# Designing a nanobody against a Pseudomonas DUF7683 protein

Our target is a DUF7683 domain-containing protein from Pseudomonas, or possibly one domain of it. The site spans several strands and neighboring loops, where acidic side chains sit among exposed hydrophobic ones.

Here is the target: MRYFLEAFDAETEFLVFEVEVPASFEKELTEIMGWNEEQFGFEGYDLNEQKLSLIERLIGKRLADPRYTFQLTCNL

And here is our starting nanobody: QVQLVESGGGLVQAGGSLRLSCAASERSFDRYAMGWFRQAPGKEREFVAAISRLGRRTDYADSVKGRFTISRDNNKNTISLQMNSLKPEDTAVYYCAAALYGNGDLARTEYDHWGQGTQVTVSS

The predicted pose of the binder on its target:
């Protein structure tokens, strides 16, 4: 399973960039997202500010920007 | 990969209405801007309408403005095209399409995923 933070332009709503979350953090992602079931590999989850901030701390990157909205995506 | 399947095409008299639907096979397609395109025999495929991933932006070809309405339901992974006041020149195969990337111009975006199309025929 590969996980990506996907940044969408807040105005145009198109995808602008993505950052991979290393699969080694899968346990932490499960806790942050509150998942109670296995992911299938085609999921996309909108992130609020709190969930984005937790994932940023996990991967050591600052991504939050009012120009963007974010999803966490699951990909096989 | 997103898979797109159109439905709702058929034969209708001029002045009538049809509602096209496009269903995605993936659980979530709210990552994608979505569009409708059409192709009449002997003509190039042309833009009809598009909607951004959250639905805040829409665009329409001039030939359909005021008659057609695009909408989406991201909970059902569907988009729809309500077609009113149909004319014989609306006769075409209608294709649903999806894109991740663009520059804000929904009509000129390169759509990467396409359905197989549904026939709409408008008789005089």
């Amino acid at each position: 399973m590969r996980y990506f933070l996907e940044a969408f332009d807040a105005e145009t709503e198109f995808l602008v960039f993505e950052v991979e979350v290393p699969a080694s953090f899968e346990k932490e992602l499960t806790e942050i997202m509150g998942w109670n079931e296995e992911q299938f590999g085609f999921e996309g989850y909108d992130l609020n500010e709190q969930k984005l901030s937790l994932i940023e701390r996990l991967i050591g990157k600052r991504l939050a920007d009012p120009r963007y909205t974010f999803q966490l995506t699951c990909n096989l | 990969q997103v898979q797109l399947v159109e439905s709702g095409g058929g034969l209708v008299q001029a002045g009538g209405s049809l509602r096209l639907s496009c269903a995605a096979s993936e659980r979530s397609f709210d990552r994608y801007a979505m569009g409708w395109f059409r192709q009449a025999p002997g003509k190039e495929r042309e833009f009809v309408a598009a909607i951004s991933r959250l639905g805040r932006r829409t665009d329409y070809a001039d030939s359909v403005k005021g008659r057609f309405t695009i909408s989406r339901d991201n909970n059902k992974n569907t988009i729809s095209l309500q077609m009113n006041s149909l004319k014989p020149e609306d006769t075409a195969v209608y294709y649903c399409a999806a894109a991740l990337y663009g520059n804000g111009d929904l009509a000129r975006t390169e759509y990467d995923h396409w359905g197989q199309g549904t026939q709409v025929t408008v008789s005089s």

Numbering runs sequentially along each chain, and residues belong to the nanobody unless I assign them to the target. Every structure and outcome comes from a model's prediction of the interface, with nothing measured.

At the start, CDR1 reaches target E6, F8, F42 and Q71, CDR2 gathers around target E13, and CDR3 covers target F14 and L15. We compare each variant with its parent, the best design so far.

1. R31K/Y101F ranks worse than the parent. K31 keeps the salt bridge to target E6 and the packing on target F8, while F101 still rests on target L15. Both substitutions preserve their contacts, which leaves the decline unexplained.

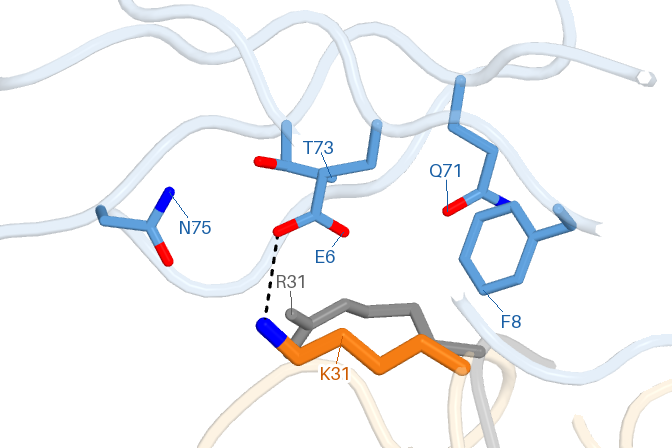
R31K near target E6, F8 and Q71, with the old side chain gray, the new one orange and target residues blue. In every panel, a dashed line is a polar contact in that particular model; some don't hold up in repeat predictions, and the text doesn't count them.

2. R53K/L100I scores far below the parent. R53 forms a salt bridge with target D46 and a hydrogen bond with target T69; lysine makes neither, perhaps because it lacks arginine's broad, branched head. R56 also loses its bridge to target E13. I100 retains leucine's backbone hydrogen bond and packing with target L15, but may still share the blame.

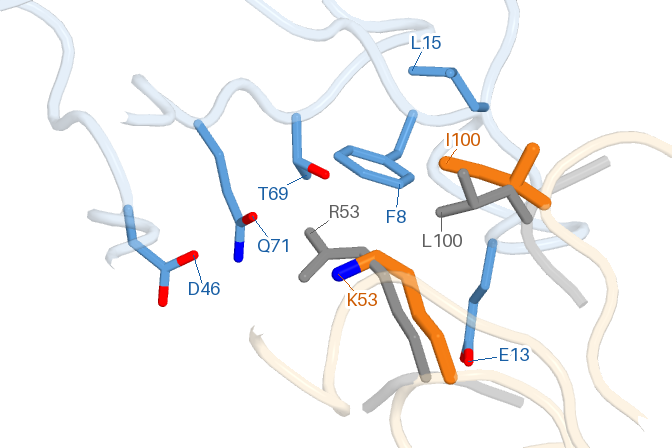
R53K/L100I with target F8, E13, L15, D46 and T69.

3. With S28Y/L100D, the design ranks far worse, and the model cannot place it reliably. S28 only grazes target F42 in the parent, whereas L100 lies against target L15, a hydrophobic setting that probably suits a charge poorly.

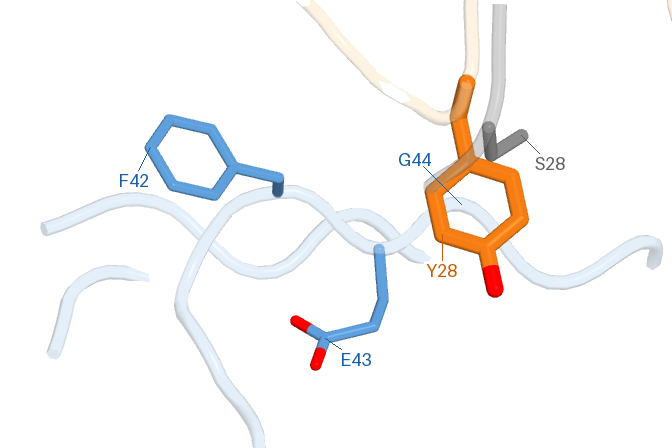
S28Y beside target F42, E43 and G44.

4. G102F/T109F also ranks far worse, without a dependable pose. In the parent, G102 brushes target F14 and T109 packs against it, so two added rings might crowd that part of CDR3.

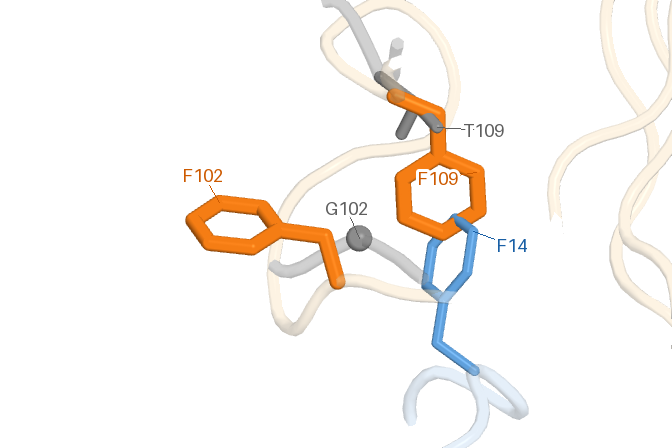
G102F/T109F laid onto the parent's pose, near target F14.

5. M34I/R56K scores above the parent, and we carry both forward. Position 56 trades its salt bridge with target E13 for a hydrogen bond to the backbone of target A10, while the backbones of G55 and K56 now bond to target E13. The loop seems to cradle that glutamate better. Position 34 has no steady target contact either way, though it could contribute indirectly.

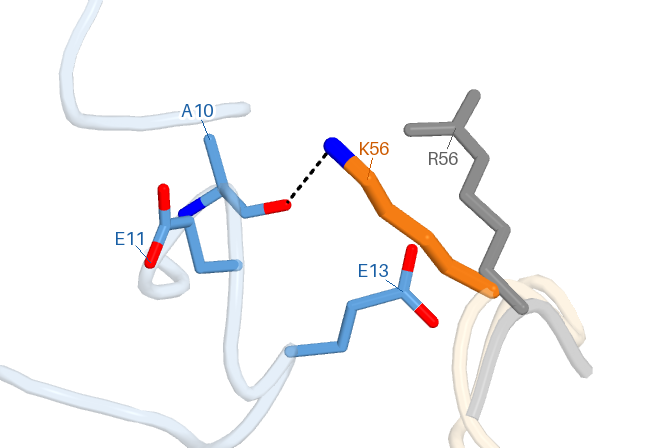
R56K among target A10, E11 and E13.

6. G55H/G102F falls far below the new parent. H55 loses glycine's backbone bond to target E13, and position 102 still only skims target F14. The pose shifts: CDR1 finds new partners but gives up target E6, F8 and Q71. Either glycine may allow a loop shape that larger residues resist.

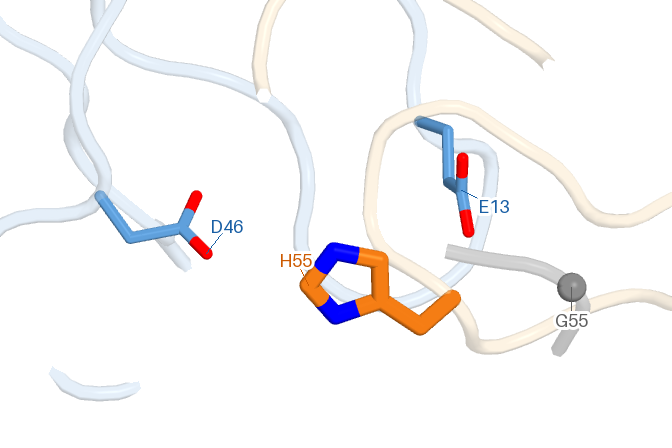
G55H with target E13 and D46.

7. E26I/N103L ranks far worse, and its placement is uncertain. The parent's E26 leans on target F42, while N103 hardly reaches target T12 and F14. These modest contacts do not explain so large a drop.

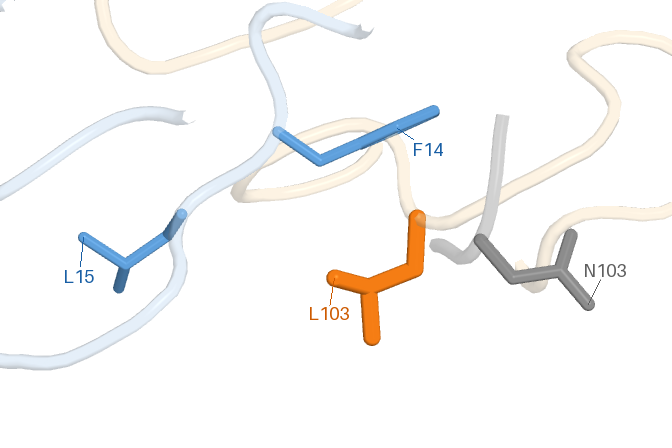
N103L laid onto the parent's pose, beside target F14 and L15.

8. R31H/L100Y scores far below the parent, again with no trustworthy pose. Histidine is shorter than arginine and mostly neutral, so it probably cannot sustain the bridge to target E6. Tyrosine may be too bulky for leucine's place against target L15.

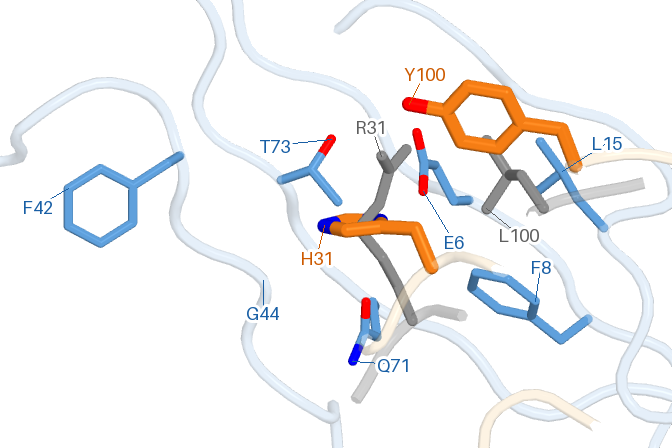
R31H/L100Y near target E6, F8 and L15.

9. For E26K/L100G, the ranking is far worse. K26 still meets target F42. G100 keeps the backbone bond with target L15 but has no side chain to pack there, and R53 loses its bridge to target D46. The backbone bond alone appears insufficient.

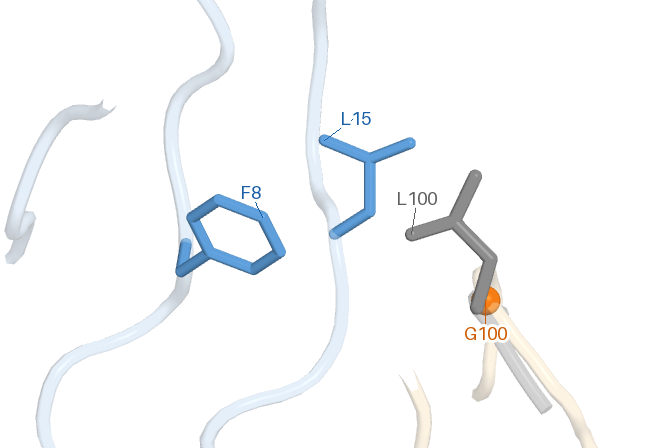
L100G beside target F8 and L15.

10. L54P/L100V ranks far worse and cannot be placed with confidence. L54 packs against target E13 and bonds to it through the backbone; proline has no amide hydrogen to donate. Valine, shorter than leucine, may also fit target L15 less well.

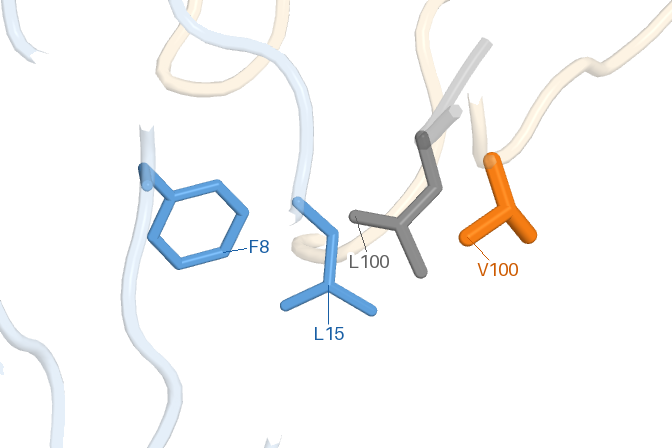
L100V with target F8 and L15.

11. S52G/L106G scores below the parent. Removing these side chains costs the S52 hydrogen bond to target E13 and the L106 packing on target F14. The R53 backbone gains a bond to target E13, but G55 loses its own and K56 releases target A10, suggesting a looser CDR2.

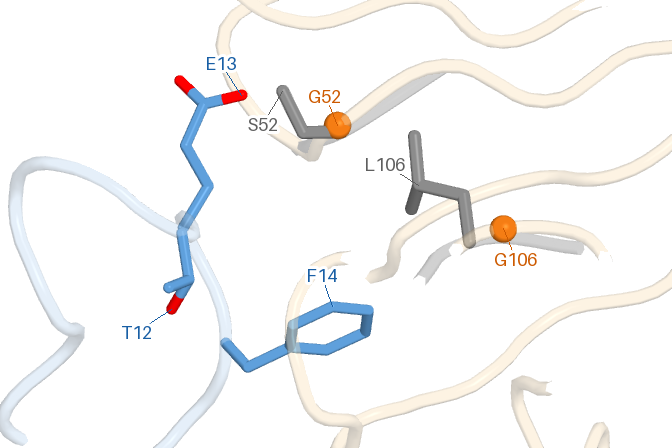
S52G/L106G around target T12, E13 and F14.

12. D30S/N103T ranks better and becomes the parent. D30 holds a negative charge close to target D46; serine removes it while keeping the hydrogen bond to target Q71. T103 remains marginal at target T12 and F14, and R27 stops packing on target E43. Relief of repulsion is the likeliest explanation, though neither substitution is tested alone.

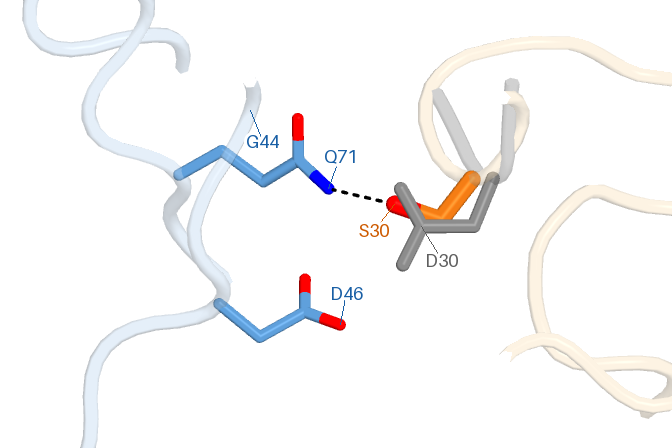
D30S near target G44, D46 and Q71.

13. R31L/L100I scores far below this parent. L31 packs against target F8, Q71 and T73 but forfeits the bridge to target E6. I100 keeps its contacts, and R27 gains bonds to target C74 and N75. The lost charge pair, isoleucine's different branching, or both may outweigh those gains.

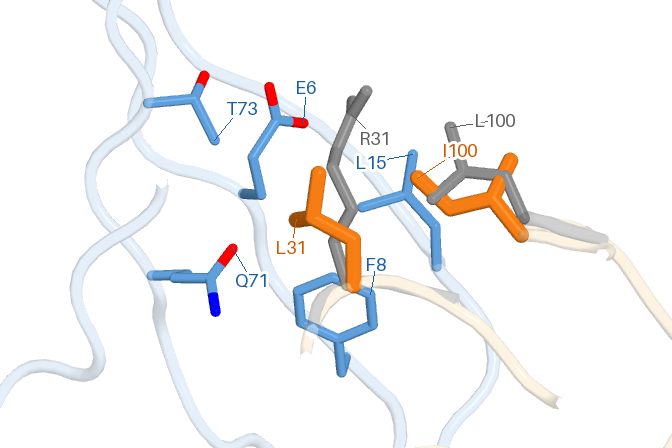
R31L/L100I with target E6, F8, L15, Q71 and T73.

14. A33P/L54M ranks far worse, leaving no reliable pose to inspect. In the parent, A33 sits against target F14 and L54 against target E13. Proline might distort the backbone, but we cannot separate its effect from methionine's.

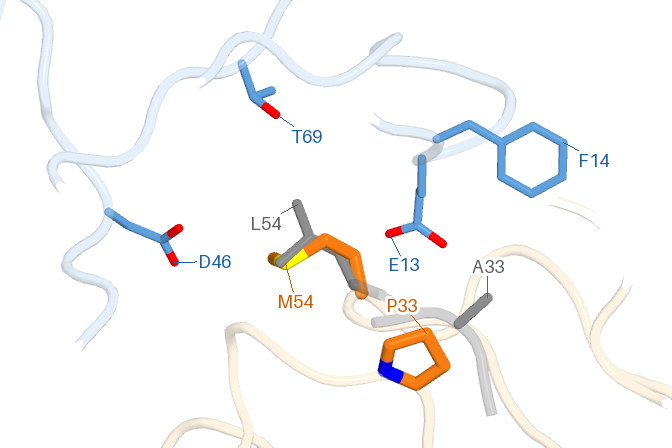
A33P/L54M near target E13 and F14.

15. R53H/G102A lands far below the parent. H53 contacts target F8 and E13 but loses arginine's links to target D46 and T69, plausibly for lack of reach and charge. A102 loses glycine's faint touch on target F14. The pose also shifts, taking R31 off target E6 and F8.

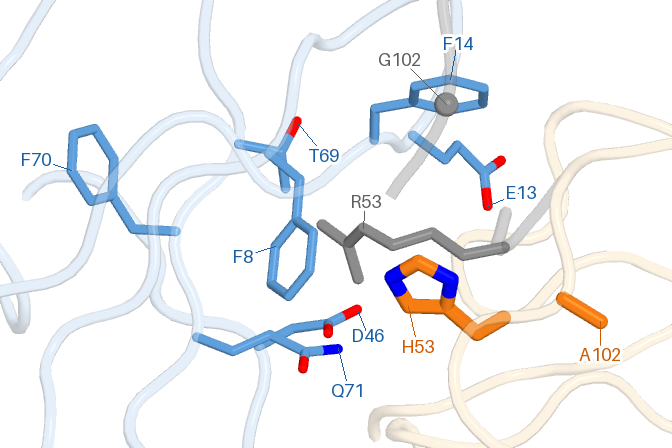
R53H/G102A with target F8, E13, F14, D46 and T69.

16. G55H/Y101K ranks worse. Histidine again loses the backbone bond to target E13, which strengthens the case for glycine here, and K56 stops packing on target E11. K101 still lies against target L15, though perhaps less favorably than a ring.

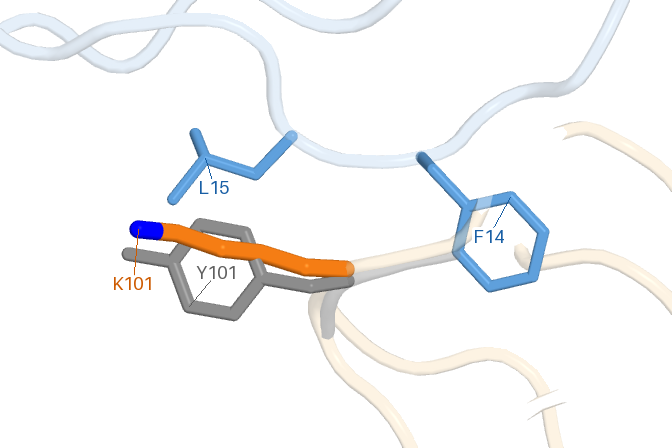
Y101K beside target F14 and L15.

17. R53I/Y101F scores far below the parent, with an uncertain pose. Isoleucine cannot reproduce arginine's polar bonds to target D46 and T69. Since Y101F keeps its packing on target L15 in variant 1, with a milder decline, R53I is the stronger suspect.

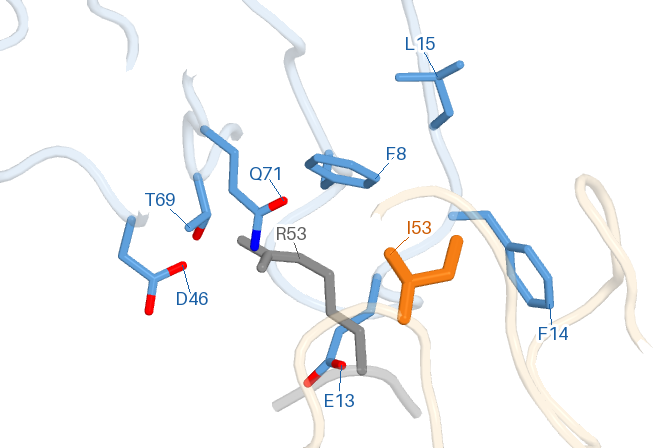
R53I among target F8, E13, D46 and T69.

18. S28Y/L100Q ranks far worse. Y28 turns serine's glancing contact into packing on target F42, E43 and Y45, and Q100 keeps target L15 while adding a hydrogen bond to target E6. Meanwhile, R31 leaves target F8 for target T73 and N75. That rearrangement, or polarity at position 100, may cancel the added contacts.

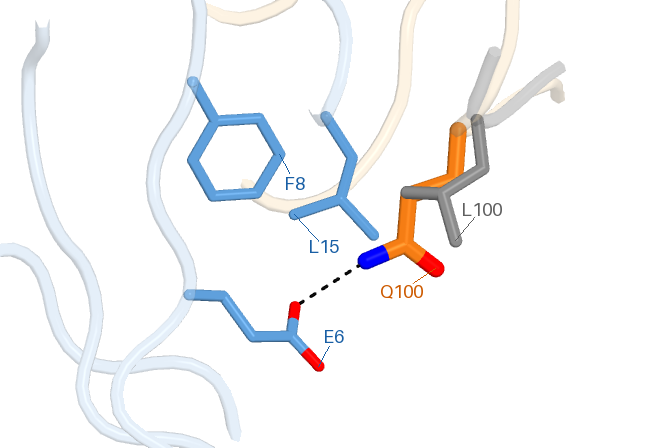
L100Q near target E6, F8 and L15.

19. E26G/S28D scores above the parent and is kept. Where serine only grazes the surface, D28 makes a backbone-to-backbone hydrogen bond with target F42 and packs on target E43 and G44. G26 largely lets go of target F42, and R27 gains a bond to target N75. Glycine's flexibility may help CDR1 settle, but the credit belongs to the pair.

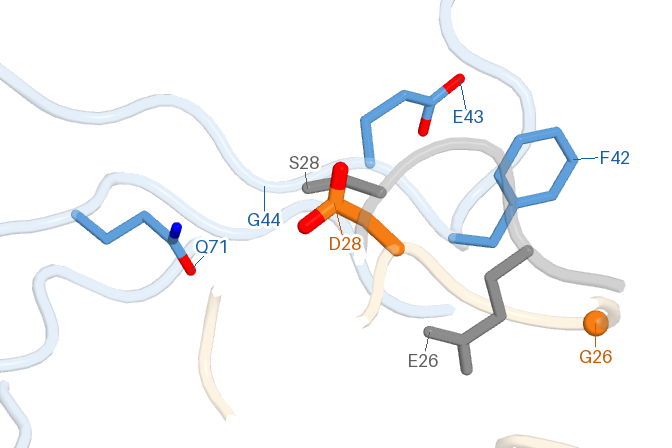
E26G/S28D with target F42, E43 and G44.

That last variant is our best overall. It carries E26G/S28D/D30S/M34I/R56K/N103T, ranks far better than the start, and has a confidently predicted interface.

Here is its sequence: QVQLVESGGGLVQAGGSLRLSCAASGRDFSRYAIGWFRQAPGKEREFVAAISRLGKRTDYADSVKGRFTISRDNNKNTISLQMNSLKPEDTAVYYCAAALYGTGDLARTEYDHWGQGTQVTVSS

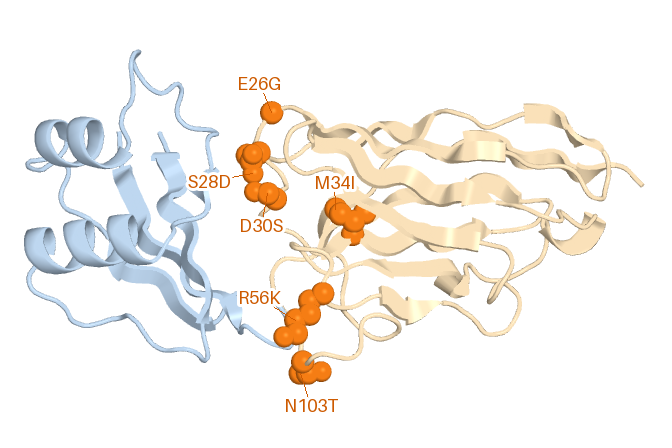
The final complex, with the target pale blue, the nanobody pale orange and side chains that differ from the start as orange spheres.

So what does this target want? Bearing in mind that every substitution comes paired, the predictions favor arginines at 31 and 53, which pack on target F8 while bridging to target E6 and D46, respectively. They favor leucine at 100 against target L15: every variant replacing it ranks far worse. Y101 shares that patch, and A33, L106 and T109 cover target F14.

Around target E13, the preferred CDR2 offers the S52 hydroxyl and the backbones of L54, G55 and K56, with K56 also bridging to target E11 in the final model. In CDR1, the predictions favor a small, neutral hydrogen-bonding residue at 30, and G26 with D28 along the target's F42 loop.

They argue against a negative charge beside target D46, prolines at 33 or 54, and larger residues in place of G55 or G102. Above all, they favor refining the loop edges while keeping the central contacts, since extra contacts alone do not ensure stronger predicted binding.